# Designing a minibinder against a 2'-5' RNA ligase

The target was a 2'-5' RNA ligase, or possibly one domain of it, from Candidatus Giovannonibacteria.

Target sequence: MRYCIVYLLFGEAKAAHEKLTAEIADKFGVFRLNGYFPPHITLRRPFETDSIEEIGSLVDKFAEVHSQSTLELKGFNYFRKDVVYVDAFPSLETLKTIEELGISLRTFPGLEFDDFEKELKLHATVAYKDKKIEEKFDEIWDWVSEKNFDFDVELDNISILKKQNNVWILHKQYFLK

Starting binder sequence: MSAELRELERAFRRLFRGYARRIRRYVKENGFSPEERGEFHRYIKQLYYAFLRAFLRAERAAQ

Here is the predicted structure of the unmutated complex.
């Protein structure tokens, strides 16, 4: 079974992200990301496991002993002209928490070799998984880069998503102190 | 010890936000292309994370 571990956006930031992904899809005719993936920041890239209950128990224990910390969602950027995203600027405490989570997760078989933490640059994707994005990149980026996105949020959850019926759904959510 | 590092980190974040905002405004108002502005945003993000990791390394070394 295929899973990933994420921070799920909430409140006004979630609503703004949902609105923006829908607007991009409607305006440019690209893949509608909302409905496929809830608004999120990836903490551990997708993996396959038969041991999700054990991983869930580790995440639960981790969340019980780590305090919430601040994260600023501000502005936009892109990768390779085929992924557009909201930028994320963690506090030192948030970055530290996310790196410590990664260290803990590497204790599980099949999770040992993810270098995501070494180059951890947090982001919340708003357009991806469509060749039309690259074809229309200048239009999409010109339009998106003029939008405002500026929210101070708390890293209040670590959530496990499961890929089921070709969409990502919530498997389990753990709240930090 | 970590109280001093937290204060330095907060001071950095405040300065960085102001500097980043001014650069973003400058490149927008002075006719930089969307691609050029994206390049500046990526550079700004890289600098931010580099400084945060330096604070984290300093904190770990002090423990």
């Amino acid at each position: 079974m295929r899973y990933c571990i994420v921070y799920l956006l909430f409140g006004e930031a979630k609503a703004a992200h949902e609105k923006l992904t829908a607007e991009i899809a409607d305006k440019f005719g690209v893949f509608r990301l909302n409905g496929y993936f809830p608004p999120h920041i990836t903490l551990r890239r997708p993996f396959e496991t038969d041991s999700i209950e054990e991983i869930g128990s580790l995440v639960d224990k981790f969340a019980e002993v780590h305090s919430q910390s601040t994260l600023e969602l501000k502005g936009f950027n892109y990768f390779r002209k085929d992924v557009v995203y909201v930028d994320a600027f963690p506090s030192l405490e948030t970055l530290k928490t996310i790196e410590e989570l990664g260290i803990s997760l590497r204790t599980f078989p099949g999770l040992e070799f993810d270098d995501f933490e070494k180059e951890l640059k947090l982001h919340a994707t708003v357009a991806y998984k469509d060749k039309k994005i690259e074809e229309k990149f200048d239009e999409i980026w010109d339009w998106v880069s003029e939008k405002n996105f500026d929210f101070d949020v708390e890293l209040d959850n670590i959530s496990i998503l499961k890929k089921q019926n070709n969409v990502w759904i919530l498997h389990k959510q753990y709240f930090l102190k | 010890m970590s109280a001093e590092l937290r204060e330095l980190e907060r001071a950095f974040r405040r300065l960085f936000r102001g500097y980043a905002r001014r650069i973003r405004r400058y490149v927008k108002e002075n006719g930089f292309s969307p691609e050029e502005r994206g390049e500046f945003h990526r550079y700004i993000k890289q600098l931010y994370y580099a400084f945060l990791r330096a604070f984290l390394r300093a904190e770990r070394a002090a423990q």

The site spanned exposed strands, including F76 to Y78 and D87 to P90. On one side lay a helix bearing L92, L95, K96 and E99, and on the other a helix bearing W141, D142 and E146. The 63-residue binder approached mainly with its second helix. Throughout, residues numbered above 63 belong to the target and the rest to the binder.

All structures and binding outcomes were computational estimates, and none was measured. Each candidate was made from the best design so far, called the baseline, and compared with it.

## Helix 2 and the hydrophobic patch

Given L52M and L56I, the model expected improved binding. Both lay on helix 2. L52 had packed against target P90, L92 and L95, whereas M52 rested on S91 and L92. I56 kept the contacts with L92 and K96 and added L95. The flexible methionine and branched isoleucine may have shared this nonpolar surface more comfortably, though neither was tested alone. This candidate became the baseline.

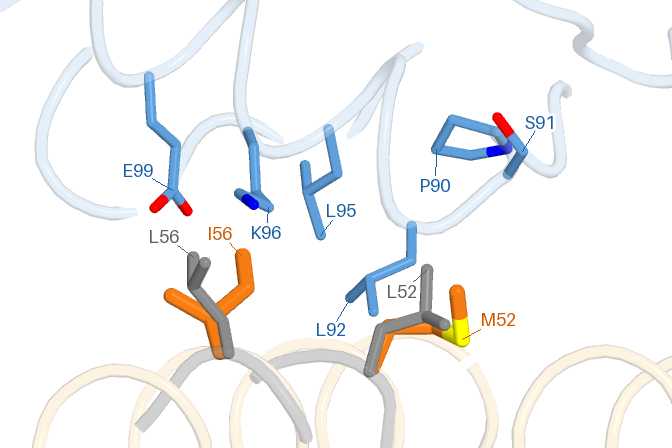
L52M and L56I beside target P90, L92, L95 and K96, with old side chains gray, new ones orange and target residues blue. Dashes in these pictures mark polar contacts in a single prediction; a bond that most other predictions lack is treated as absent in the text.

Versus the baseline, K28P, Y49V and E59D together were predicted to bind far worse. No reliable complex emerged, so any explanation rested on the old contacts. Y49 had hydrogen bonded to the target backbone at A88 and L122, which a valine side chain cannot do. Proline could also have disrupted helix 1, and the shorter D59 might have struggled to reach target K96.

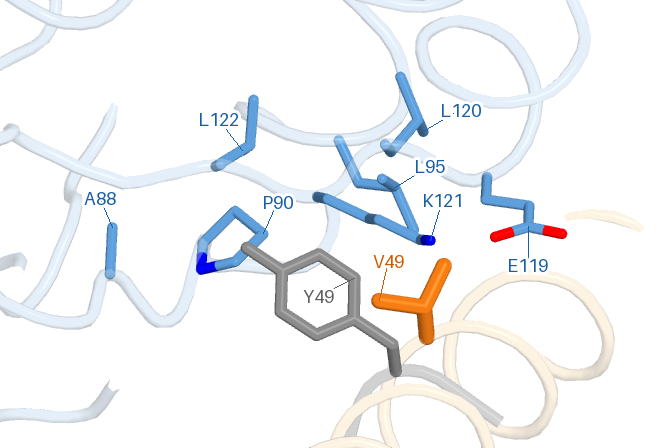
Y49V with target A88, P90, L95, K121 and L122.

## The strands and their charged border

Swapping in R17K, R37L and E39D was predicted to weaken binding. On helix 1, R17 had formed salt bridges with target E72 and D152, and on helix 2, R37 had paired with D142. Neither replacement held a steady contact, while position 39 only grazed Y78 before and after. Lost charge pairing was a plausible cause, but no single substitution could be blamed.

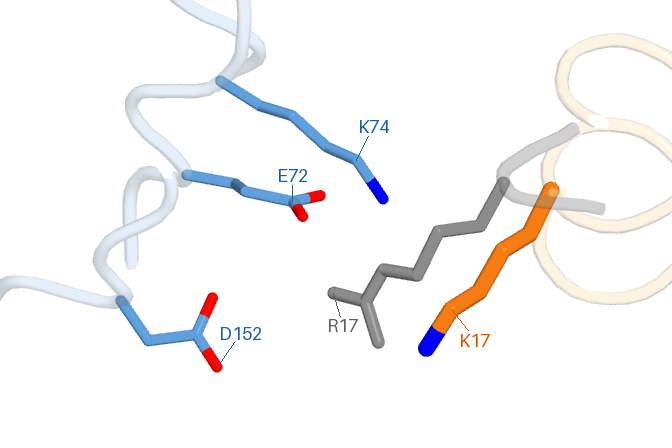
R17K near target E72, K74 and D152.

Given H41F, the model expected essentially unaltered binding. H41, on helix 2, had hydrogen bonded to target F76 and N77 and packed on W141, whereas F41 merely brushed N77. Binder P34, R37 and G38 picked up contacts nearby, perhaps compensating. The baseline kept histidine.

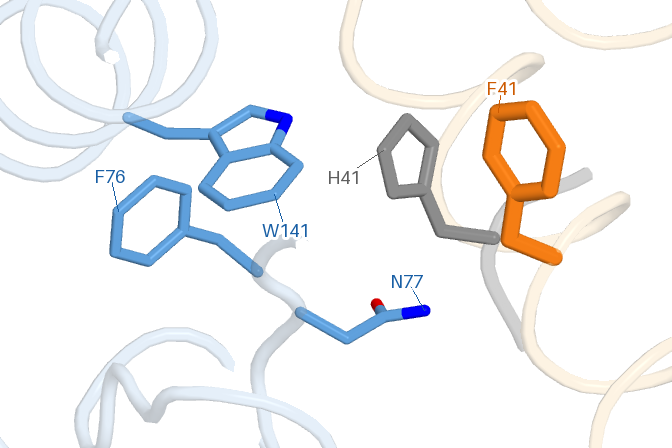
H41F beside target F76, N77 and W141.

Versus the baseline, Y48F was predicted to bind worse. This helix 2 ring still packed on target F89 and P90, but without its hydroxyl it lost the hydrogen bond to the P90 backbone. As the only substitution, it suggested that this bond mattered in addition to the aromatic packing.

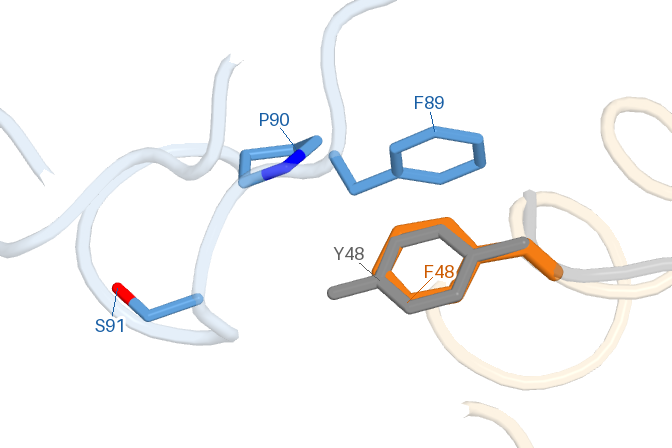
Y48F against target F89, P90 and S91.

## The rims around W141 and E72

Swapping in Y19L, E35Q and G38A was predicted to strengthen binding. Early in helix 2, E35 had formed a salt bridge with target K81, while neutral Q35 hydrogen bonded to D138 and packed on W141. G38 had scarcely met the target, but A38 packed on Y78 and W141 and hydrogen bonded through its backbone to N77. Position 19, on helix 1, made no steady contact either way.

Removing a negative charge near D138 and adding a small, helix-favoring side chain could both have helped, although their effects were not separated. All three substitutions entered the baseline.

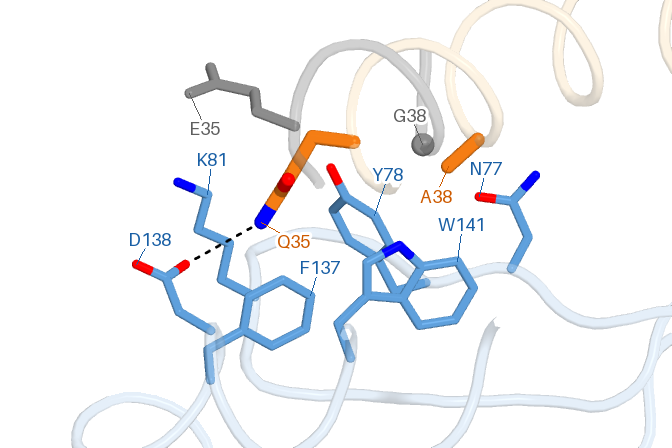
E35Q and G38A among target N77, Y78, K81, D138 and W141.

Given Q35K and F55D, the model expected diminished binding. K35 formed a salt bridge with target D138 and packed on F137, but also brought a positive charge close to K81. Late in helix 2, D55 still touched L92, now with a carboxylate in place of a nonpolar ring. Either mismatch could have outweighed the new salt bridge.

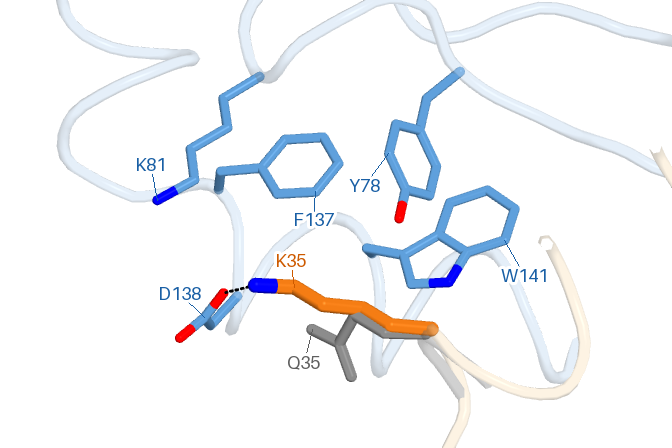
Q35K near target K81, F137, D138 and W141.

Versus the baseline, R17K alone was predicted to bind better. R17 had formed a salt bridge with target E72, which K17 only grazed, so the local contacts did not explain the gain. Elsewhere, binder R60 paired with E99, and Q35 shifted from W141 to F137. R17K was carried forward. Its earlier setback may have come from the accompanying substitutions or from the different baseline.

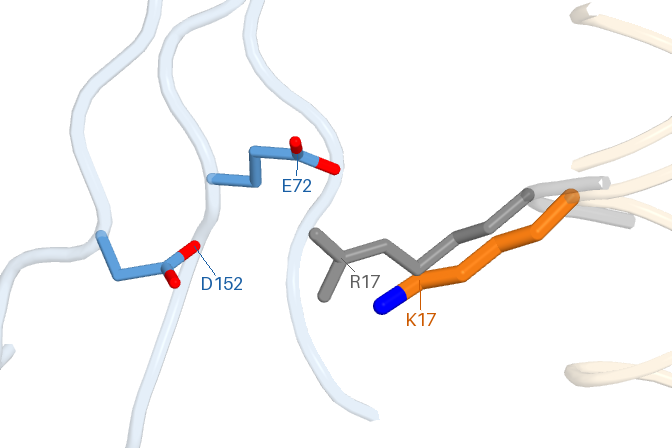
R17K beside target E72 and D152.

Swapping in P34Y, R37H and F55V was predicted to leave a much weaker binder. At the start of helix 2, P34 had made a backbone hydrogen bond to target W141. Y34 instead spread over Y78, K81, F137 and D138, and binder Q35 lost its contacts with the latter pair. H37 gave up the salt bridge to E146, while V55 still touched L92. The bulky tyrosine may have displaced useful neighbors, though the other substitutions could also have contributed.

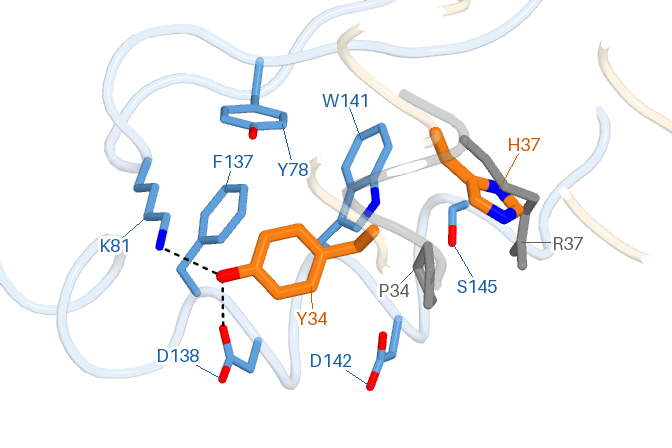
P34Y and R37H with target Y78, K81, F137, D138 and W141.

## The binder's N-terminus and target L92

Given M1N, R37L and F55M, the model expected poorer binding. N1, in the terminal loop, lost methionine's faint contact with target L92, while M55 packed on L92 as phenylalanine had. L37 could not maintain the salt bridge to E146. This again hinted that the acidic rim suited arginine, without isolating the effect.

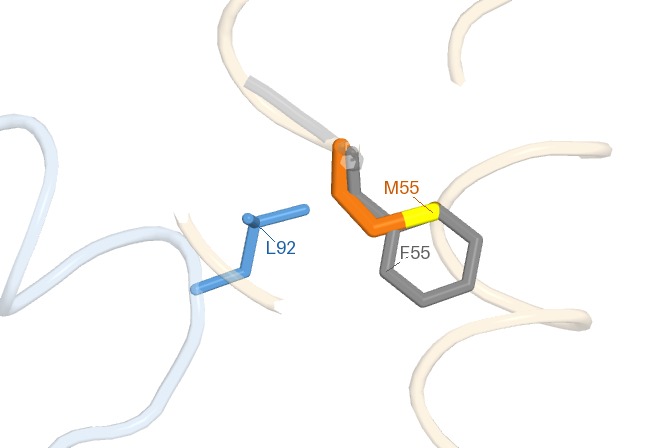
F55M against target L92.

Versus the baseline, M1F was predicted to bind worse. M1 had only brushed target L92, and F1 made no steady contact. So small a difference at the interface did not account for the result.

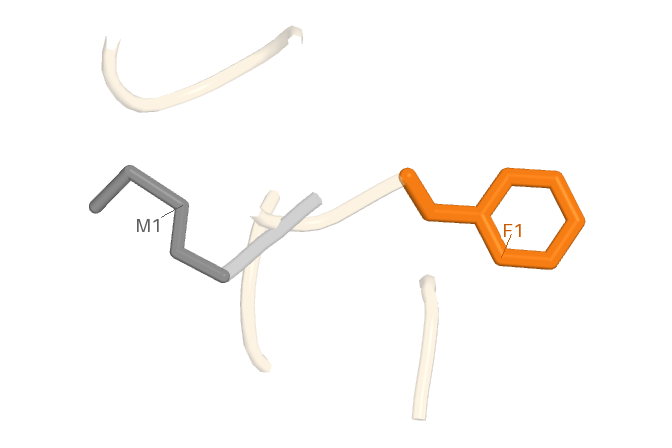
M1F, with the old binder laid onto the new pose and no target residue close enough to draw.

Swapping in E9V, F16R and M52I was predicted to weaken binding greatly. V9, on helix 1, still packed on target L92, and I52 touched both L92 and L95. Farther along helix 1, R16 kept phenylalanine's contact with F89 and added a salt bridge to E72. The contacts offered little explanation, although arginine may have been a poor partner for the F89 ring, and valine and isoleucine tend to favor helices less than the residues they replaced.

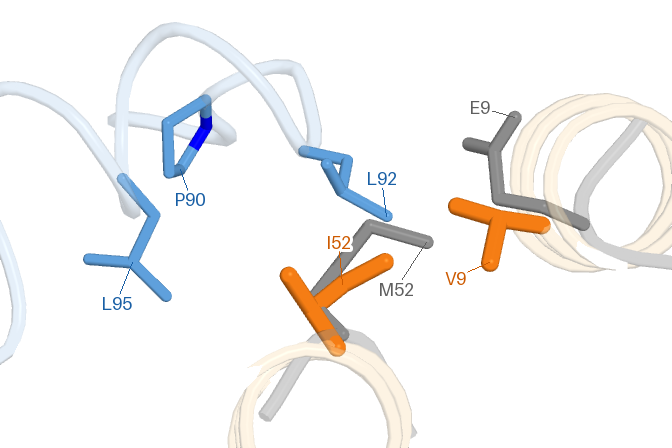
M52I and E9V near target P90, L92 and L95.

## Along the face of helix 2

Given Y49S and E59Y, the model expected greatly diminished binding. It found no dependable pose. Y49 had packed on target P90, L95 and K121 while bonding to the A88 and L122 backbone, and serine, despite its hydroxyl, was probably too short to do the same. Tyrosine at 59 also removed the charge that had paired with K96, so the cause remained ambiguous.

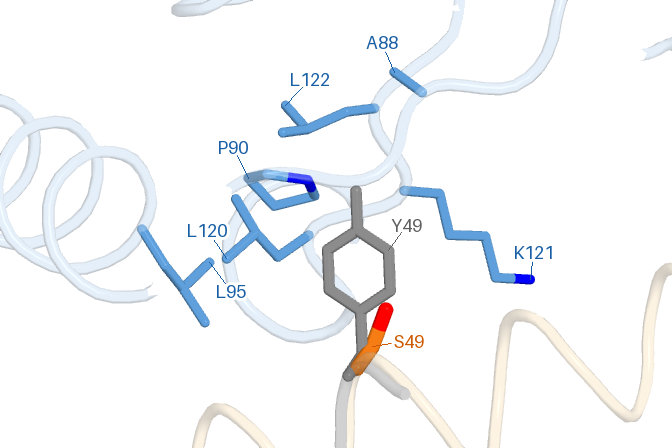
Y49S with target A88, P90, L95, K121 and L122.

Versus the baseline, P34W with A38V was predicted to bind far worse. W34 packed broadly on target Y78, K81, F137, D138 and W141, but lacked proline's backbone hydrogen bond. V38 still touched Y78 and W141 yet lost its backbone bond to N77. Binder Q35 and R42 also lost hydrogen bonds, suggesting that the added bulk had disturbed a close polar fit.

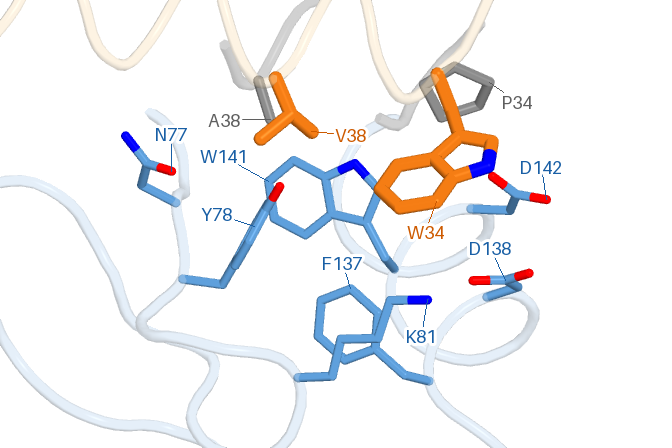
P34W and A38V among target N77, Y78, F137, D138 and W141.

Swapping in K45R, Y49K and R53W was predicted to leave a far weaker binder. R45 kept the salt bridge to target D87 and reached Y85, but lost lysine's bond to the L122 backbone. K49 bonded to the backbone at E117 and L120 instead of A88 and L122. W53 gained packing but gave up the E99 salt bridge and a bond to L120. The new contacts apparently could not replace the original network.

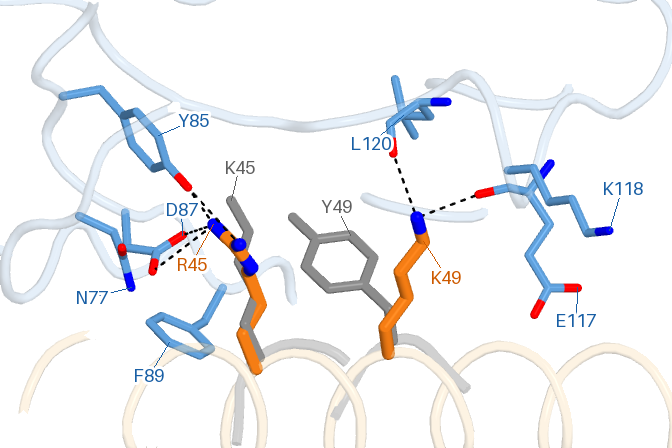
K45R and Y49K near target Y85, D87, F89, E117 and L120.

Given K17Q, R42Q and M52F, the model expected much poorer binding. Q17 grazed target E72 as lysine had. Q42 preserved the N77 contacts and added a bond to the Y78 backbone, and F52 packed on S91 as well as L92. These contacts did not explain the decline. Crowding by the rigid ring and the loss of positive charge were both possibilities.

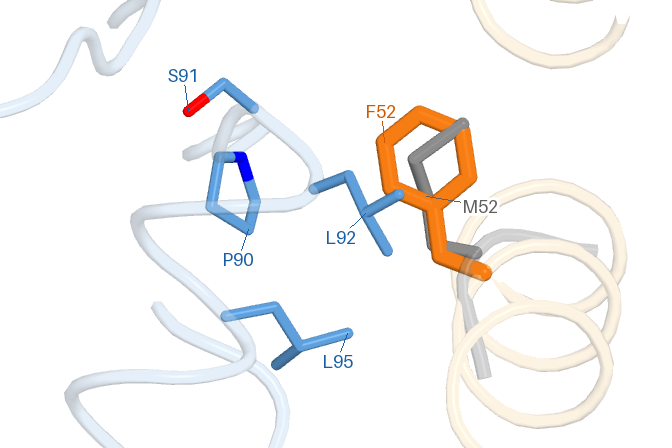
M52F beside target P90, S91, L92 and L95.

Versus the baseline, M1F with R42A was predicted to bind worse. F1 packed on target L92 this time. R42 had hydrogen bonded to N77 and packed against it, whereas the short A42 hardly reached it. That loss may have mattered, but M1F had already been unfavorable alone.

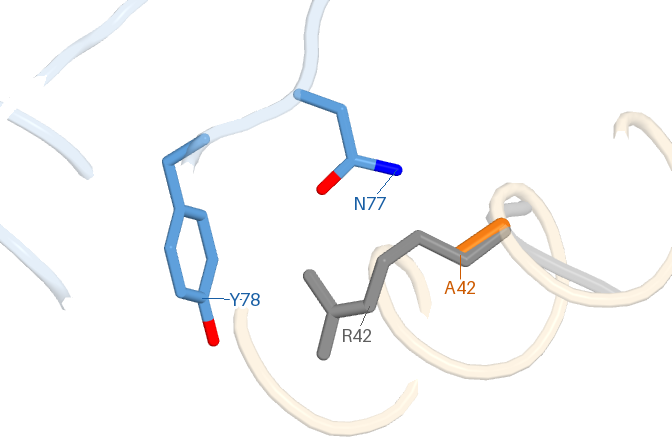
R42A near target N77 and Y78.

## What the predictions favor at this site

The best design carried R17K, Y19L, E35Q, G38A, L52M and L56I. It had a confidently modelled interface and was predicted to bind far better than the starting design.

Final binder sequence: MSAELRELERAFRRLFKGLARRIRRYVKENGFSPQERAEFHRYIKQLYYAFMRAFIRAERAAQ

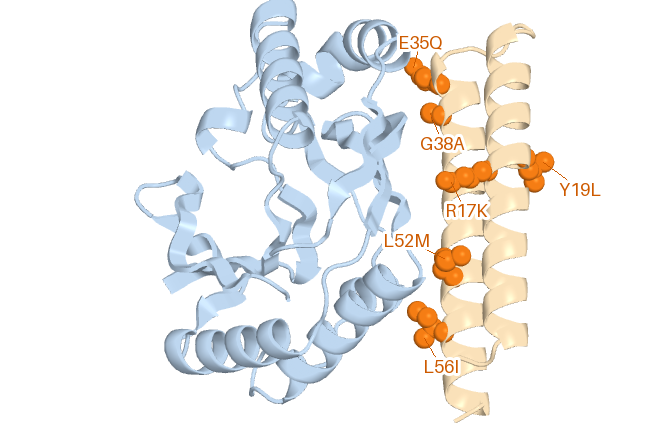
The final complex, with the target pale blue, the binder pale orange and side chains that differ from the start shown as orange spheres.

At the center, the predictions favor side chains that both pack and hydrogen bond to exposed target backbone: binder K45, Y48 and Y49. The evidence is cleanest for the Y48 hydroxyl. Every candidate lacking Y49 was predicted to bind far worse, though each carried other substitutions.

Around target F89, L92 and L95, they favor nonpolar side chains, represented by binder F16, M52, F55 and I56. Near Y78 and W141, the preferred combination is compact P34 and A38 with neutral, polar Q35, while R42 reaches N77. Complementary charges complete the interface, with binder K28 and R37 facing E146, K45 facing D87, R53 and R60 facing E99, and E59 facing K96. Lysine is preferred to arginine at 17 in this background, for unclear reasons.

The predictions argue against phenylalanine at 1 or 48 and, less directly, against bulk at 34 and 38, charge against the hydrophobic patch, and removing R37. Extra contacts alone were a poor guide, since several candidates that gained them were predicted to bind much worse.